The target was a DUF4907 domain-containing protein from Adhaeribacter.

Target sequence: MLKTFKSLLLLTFVFSMITGCEGLEKTDKIRSEVLTEVKGKSLVYEMYLTGLDKYRYVYKLAGPQDTTQLFETSFTDASGNYASMELEQTRKGLKIILDRPIEKQTKTVEGVTFELEGTK

Starting nanobody, numbered sequentially along the chain: QVQLQESGGGLVQPGGSLRLSCAASGSISSIQPVGWYRQAPGKQREPVAISLGGYVLKYAEPVKGRFTISRDNAQNKVYLQMNSLKPEDTAVYYCWLFSFRHGSGSWGQGTQVTVSS

This is the structural model for those sequences.
């Protein structure tokens, strides 16, 4: 049957444009957090403030032996307000919903389908 | 939630200097982004300067070389040194603190900076 898994995550951030791949500096990272566990691996995101109003999120699946990057997304936001992030369990895997206008992305790793999408 | 209070605004002639201060009611983590935004009459609020942990500083292009952000984590204060002020810098300046626990950042009430002859 349908299962809905929700996790309340308190985050604030800004978007960067899809053109121009900026280098990620460790000192630009402002948060790293494990979102949930999936088949013995950790779903982790990293938040970077790469400009005054430019943010980059990197999503990873971290296992004991390896780490796979799932998604990278950027957006610009001058509001300084939090973006909420929700997790929704799906039949094939897991959906990540970010309260920002980002392009939808999908990746399947070891039979689990991960989705990233925005709300605006 | 941390309360923020700005001070140091005022009227100054072009070419002059001002130093804005922001006092926080609680501890500011060394890795927590803090900064200054401004809002000119009839315009949207825009970021001016942000201090990240590890001494990373980011500035809006029009203020580079003229404005300097600094922070004193022991005193829970953030500063903006504003030199070579121009009429275009006229705005209400807001202190800003990135908040991990709420859907919005923490904002001060603002301090007016007016650059005019």
């Amino acid at each position: 049957m349908l299962k809905t898994f929700k996790s309340l995550l308190l985050l604030t951030f800004v978007f960067s444009m899809i053109t121009g791949c900026e280098g990620l500096e460790k000192t630009d990272k402002i948060r790293s957090e494990v979102l949930t566990e999936v088949k013995g691996k950790s779903l982790v995101y990293e938040m970077y403030l790469t400009g005054l109003d430019k943010y980059r999120y990197v999503y990873k699946l971290a296992g004991p032996q390896d780490t796979t990057q799932l998604f990278e997304t950027s957006f610009t936001d001058a509001s300084g307000n939090y973006a909420s992030m929700e997790l929704e369990q799906t039949r094939k895997g897991l959906k990540i919903i970010l309260d920002r206008p980002i392009e939808k992305q999908t990746k399947t790793v070891e039979g689990v389908t991960f989705e990233l999408e925005g709300t605006k | 939630q941390v309360q923020l209070q700005e001070s140091g605004g005022g009227l100054v002639q072009p070419g002059g200097s001002l130093r804005l201060s922001c006092a926080a009611s609680g501890s500011i983590s060394s890795i927590q982004p803090v900064g200054w935004y401004r809002q000119a009459p009839g315009k949207q609020r825009e970021p001016v300067a942000i201090s990240l942990g590890g001494y990373v500083l980011k500035y809006a292009e029009p203020v580079k070389g003229r404005f300097t952000i600094s922070r004193d984590n022991a005193q829970n204060k953030v500063y903006l040194q504003m030199n070579s002020l121009k009429p275009e810098d006229t705005a209400v300046y807001y202190c800003w603190l990135f908040s991990f626990r709420h859907g919005s950042g923490s904002w001060g009430q603002g301090t007016q900076v007016t650059v005019s002859s």

All structures were modelled, and every effect on binding was predicted from those models rather than measured.

The first mutant, Y55D in the binder's CDR2, ranked higher than the starting nanobody and became the reference. The starting design could not be placed reliably on the target, and Asp55 formed no consistent interaction with it, so the contacts did not explain the gain.

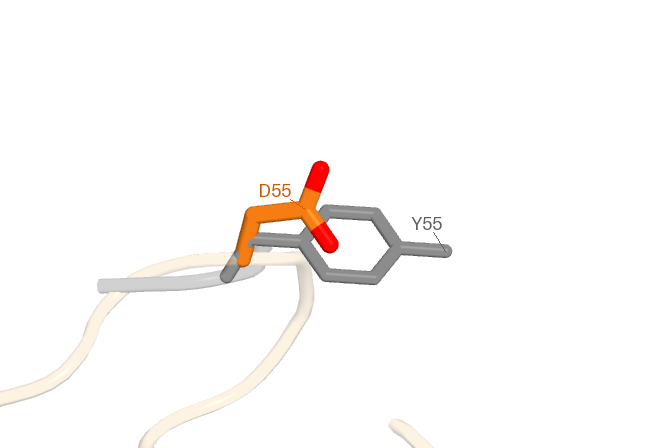
Y55D, with no target residue near enough to draw; close-ups show the old side chain in gray, the new one in orange and target residues in blue. The close-ups each come from a single predicted structure, whose polar contacts are dashed; only those that persist from model to model count as bonds in the text.

V56N in CDR2 and G105I in CDR3 together improved predicted binding, and both were carried forward. Val56 had rested against the target's Thr27, whereas Asn56 hydrogen-bonded to Thr27, including its backbone, and to Asp28. An amide plausibly suited this polar patch better than a hydrocarbon did. Gly105 had only grazed the target's Gly80 and Asn81, while the larger Ile105 packed against Asn81 and Tyr82.

The binder's framework also engaged that target loop, with Tyr37 against Gly80, Pro47 against Ala78 and Arg45 bonded to the Ser79 backbone. Binder Trp96 and Phe100 lost their packing on target Gly80 and Arg31, respectively. Neither mutation could be credited separately.

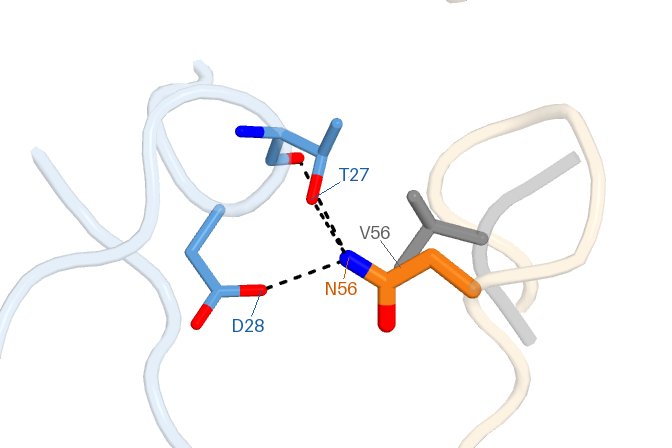
V56N beside the target's Thr27 and Asp28.

With H102T in CDR3, predicted binding was essentially unchanged, and the reference stayed. Histidine and threonine each made only glancing contact with the target's Arg31, suggesting that this side chain contributed little.

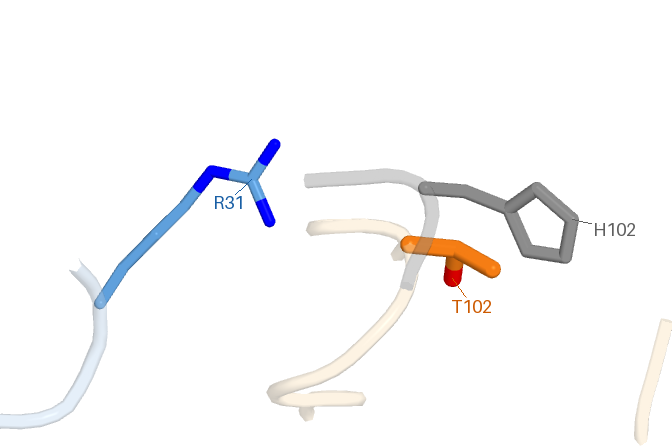
H102T near the target's Arg31.

A mutant combining K58R in CDR2 with H102T scored far below the reference. Lys58 had formed a salt bridge with the target's Asp28 and lain against its Gly51 and Leu52; the mutant had no dependable placement. Since H102T alone had been neutral, suspicion fell on K58R, at least in this background. Arginine keeps the positive charge, but its broader tip may have been harder to accommodate.

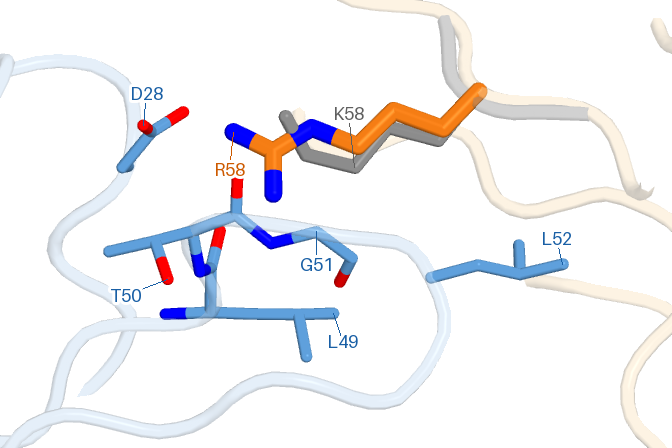
K58R overlaid on the reference pose, with target Asp28 and Leu49 through Leu52.

Pairing K58R with R101W in CDR3 also ranked far worse. Binder Arg101 had merely brushed the target's Arg31, so the Lys58 salt bridge was the more substantial interaction at stake. The new complex was too uncertain to interpret, and an effect of the bulky tryptophan could not be excluded.

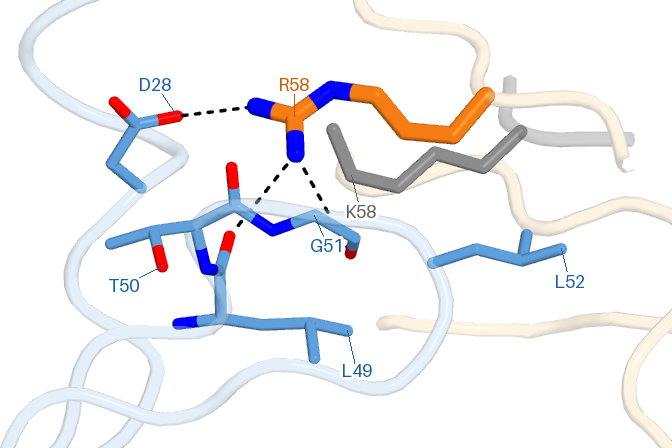
K58R among the target's Asp28, Leu49, Thr50, Gly51 and Leu52.

N56T in CDR2 with I105H in CDR3 greatly reduced predicted binding. These mutations replaced both the amide that bonded to target Thr27 and Asp28 and the aliphatic group that lay against Asn81 and Tyr82. No reliable binding arrangement emerged. Threonine's shorter reach or histidine's greater polarity could have been responsible.

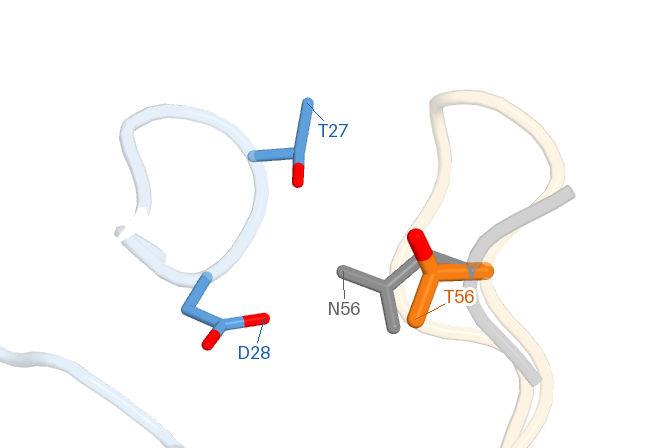
N56T overlaid on the reference pose, with target Thr27 and Asp28.

The CDR2 mutant carrying N56S and Y59L ranked lower than the reference. Ser56 only skimmed the target's Thr27 and Asp28, without the hydrogen bonds of Asn56, while position 59 remained at the fringe of target Leu52. The lost bonds were the likelier cause: serine is polar, but may have been too short to reach the same partners.

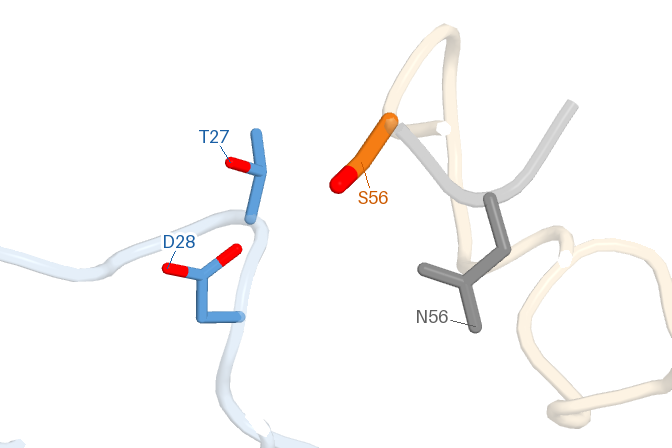
N56S next to the target's Thr27 and Asp28.

G103Y in CDR3 scored below the reference. Gly103 had scarcely met the target's Arg31 and Tyr82. Tyr103 packed against both and against Met47, hydrogen-bonded to target Tyr45, and made a backbone hydrogen bond to Tyr82. However, the binder's Phe98 lost its contact with Met47. The new ring may have disturbed existing packing, or the loop may have needed glycine's flexibility; either way, added contacts did not ensure a better rank.

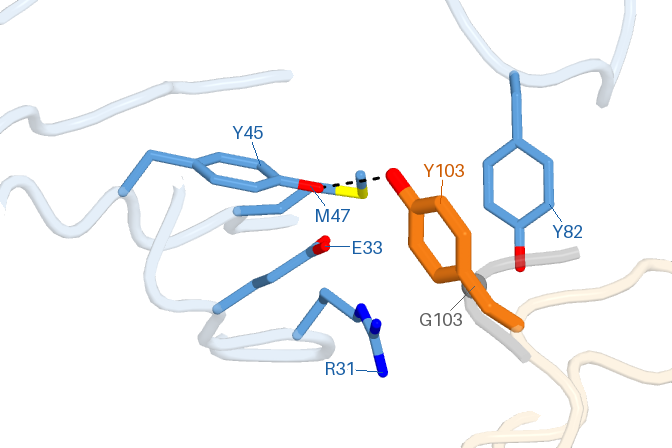
G103Y with the target's Arg31, Glu33, Tyr45, Met47 and Tyr82.

Predicted binding was sharply reduced by P33T in CDR1 together with N56H in CDR2. Pro33 had sat against the target's Ile30, and Asn56 had bonded to Thr27 and Asp28. The mutant could not be positioned with confidence. Losing proline's rigidity and exchanging the amide for a larger ring were both plausible costs, and they could not be separated.

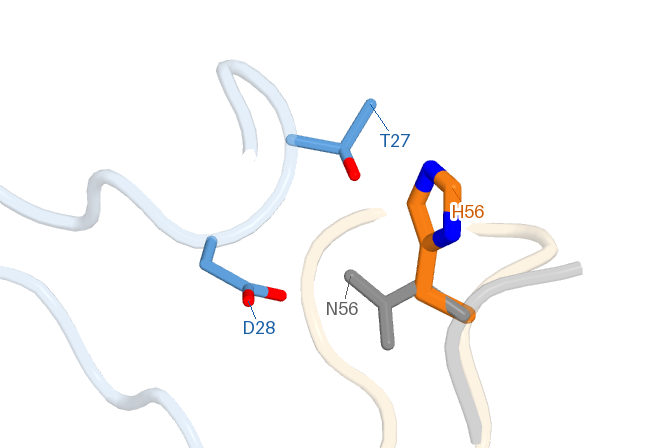
N56H overlaid on the reference pose, beside target Thr27 and Asp28.

K58R combined with H102E ranked far lower. Lys58 had paired with the target's Asp28, while His102 had been marginal to Arg31. Glutamate might in principle attract that arginine, but there was no trustworthy pose to show it. K58R was again a suspect, although not tested alone.

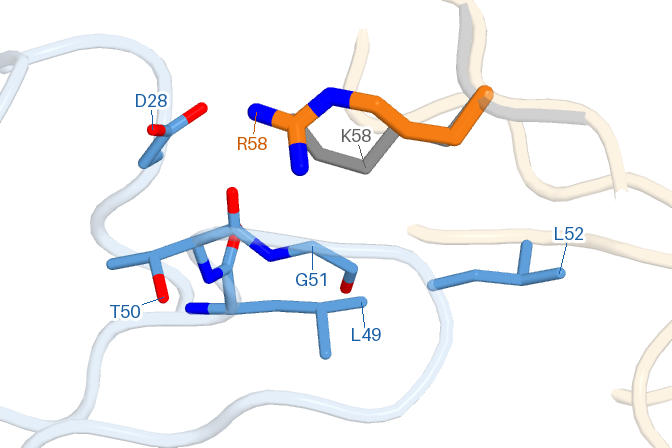
K58R placed on the reference pose, near target Asp28 and Leu49 through Leu52.

The mutant with Y59P in CDR2 and I105Q in CDR3 scored far below the reference. Tyr59 had made little contact with target Leu52, whereas Ile105 had packed against Asn81 and Tyr82. The mutant's orientation was unresolved. Proline could have distorted the backbone next to binder Lys58, and glutamine could have weakened the nonpolar packing at 105.

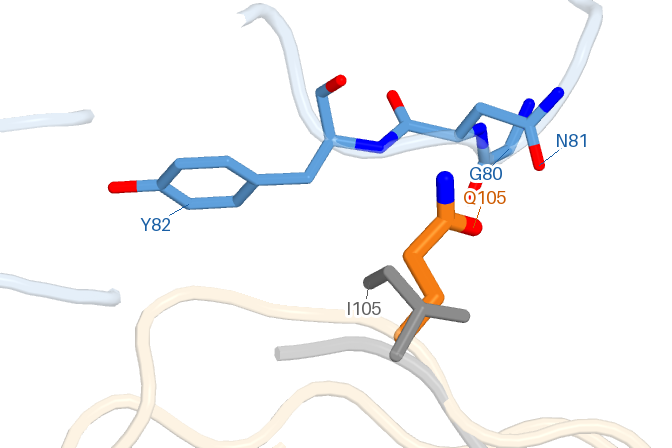
I105Q overlaid on the reference pose, with target Gly80, Asn81 and Tyr82.

L52I and K58R, both in CDR2, reduced predicted binding. The binder's Leu52 had contacted target Asp28 and Leu49, while Ile52 contacted Ile30 and Leu49. Arg58 kept the Asp28 salt bridge and the packing on target Gly51 and Leu52, and added hydrogen bonds to the backbone of Leu49 and Gly51. Arginine could therefore fit this site, and the contacts gave no clear reason for the decline.

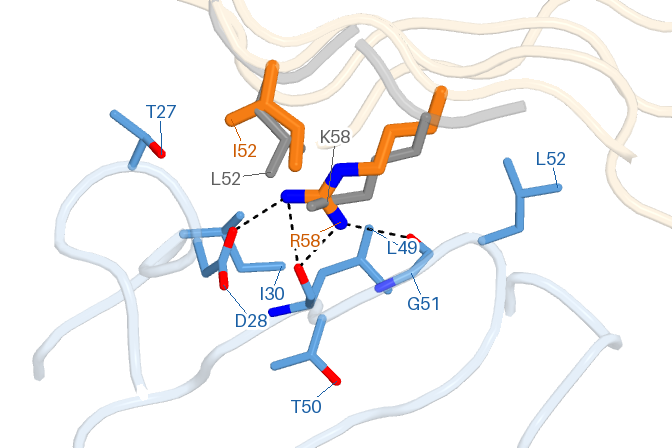
K58R and L52I with target Thr27, Asp28, Ile30 and Leu49 through Leu52.

K58L in CDR2 plus W96N in CDR3 ranked worse than the reference. Leu58 still lay against the target's Gly51 and Leu52 but could not form the Asp28 salt bridge. Asn96 retained the hydrogen bond that Trp96 had made to the target's Gly80 backbone. Elsewhere, binder Asn56 lost a hydrogen bond to Thr27, and Phe98 and Phe100 came away from target Met47 and Ile30, respectively. The missing charge was a plausible contributor, as was removal of the large tryptophan.

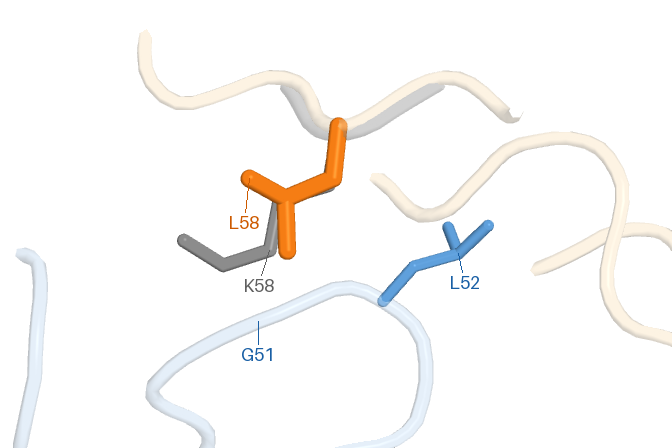
K58L with target Gly51 and Leu52, the earlier binder overlaid on the new pose.

F100R and H102T in CDR3 scored above the reference, and this mutant replaced it. Arg100 preserved what Phe100 had done, packing against the target's Ile30 and making a backbone hydrogen bond to Arg31, and it also bonded to the backbone of Lys29. Binder Arg101 gained a backbone hydrogen bond to Arg31, while Thr102 stayed peripheral. Because H102T alone had been neutral, F100R probably drove the gain, its long chain supplying packing as well as a polar tip.

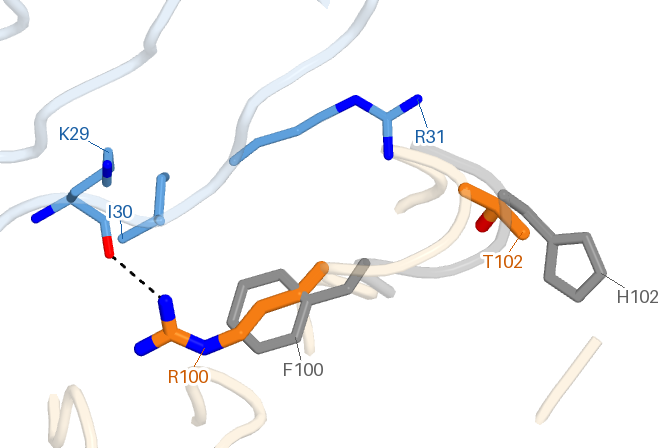
F100R and H102T alongside the target's Lys29, Ile30 and Arg31.

On the new reference, K58L alone reduced predicted binding. Leucine kept the contacts with target Gly51 and Leu52 but gave up the Asp28 salt bridge and the packing on Thr50. Binder Asn56 also lost hydrogen bonds to Asp28 and the Thr27 backbone, and binder Leu52 parted from target Ile30. This single mutation suggested that Lys58 both supplied a useful charge and helped seat the neighboring CDR2 residues.

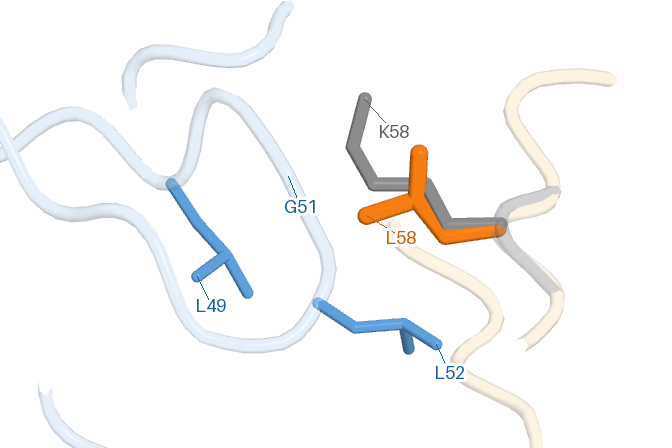
K58L with target Leu49, Gly51 and Leu52, the earlier binder overlaid on the new pose.

G54E with K58R in CDR2 ranked about level with the reference and was not carried forward. Gly54 had had no regular partner; Glu54 made a backbone hydrogen bond to the target's Glu25 but brought like charges close together. Arg58 kept the Asp28 salt bridge and bonded to the backbone of target Leu49 and Gly51, though it no longer packed on Thr50.

Binder Tyr37, Arg45 and Arg100 gained contacts with target Ser79, Asn81 and the Ile30 backbone, respectively, while binder Pro33, Ile50 and Leu52 lost packing on Ile30, Leu49 and Asp28. Gains and losses may have cancelled, and tolerance of Arg58 appeared to depend on the surrounding sequence.

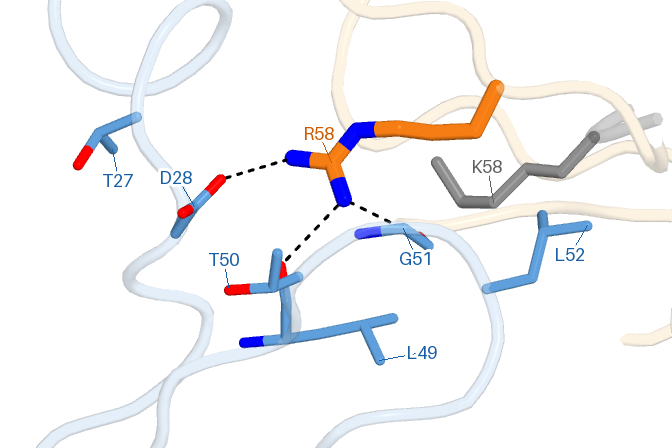
K58R near the target's Thr27, Asp28 and Leu49 through Leu52.

L52P in CDR2 with F98Y in CDR3 ranked far worse. Binder Leu52 had spanned target Asp28, Ile30 and Leu49, but Pro52 reached only Asp28. Phe98 had covered Ile30, Arg31 and Met47, but Tyr98 kept only Met47. Binder Arg45, Asn56 and Arg101 also lost hydrogen bonds, although Lys58 gained packing on target Leu49 and Arg100 a bond to the Ile30 backbone. Poorer coverage of the nonpolar surface around Ile30 was a likely cause, to which either mutation could have contributed.

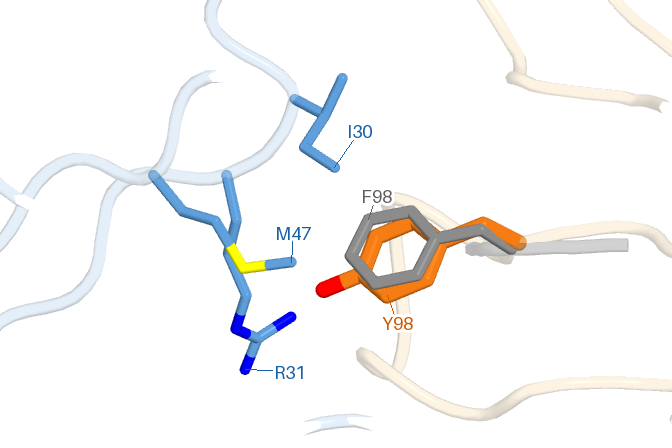
F98Y with the target's Ile30, Arg31 and Met47.

The best design overall carried Y55D, V56N, F100R, H102T and G105I. It ranked far higher than the starting nanobody, and its interface was predicted with moderate confidence.

Final sequence: QVQLQESGGGLVQPGGSLRLSCAASGSISSIQPVGWYRQAPGKQREPVAISLGGDNLKYAEPVKGRFTISRDNAQNKVYLQMNSLKPEDTAVYYCWLFSRRTGSISWGQGTQVTVSS

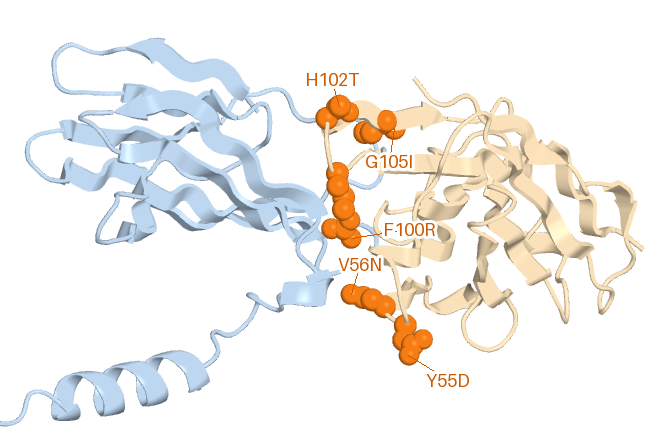
The whole final complex, with the target in pale blue, the binder in pale orange and side chains that differ from the start as orange spheres.

The predictions favored a binder that met the target's Thr27 and Asp28 with an asparagine at 56 and a positive charge at 58, most dependably lysine. They favored nonpolar side chains, as in binder Pro33, Ile50, Leu52 and Phe98, over the target's Ile30, Met47 and Leu49. At 100, arginine appeared preferable because it combined packing and hydrogen bonding along target Lys29 to Arg31. The target loop from Ala78 to Tyr82 was held by an aliphatic Ile105, together with Trp96 and the framework's Tyr37, Arg45, Pro47 and Trp107. Aspartate was preferred to tyrosine at binder position 55 for no visible reason, and 102 accepted histidine or threonine.

The predictions argued against an uncharged leucine at 58 and a bulky tyrosine at 103, and arginine at 58 never appeared in an improved mutant. On the weaker evidence of paired mutations, they also discouraged replacing Pro33, Asn56, Phe98 or Ile105, or putting proline into CDR2 at 52 or 59.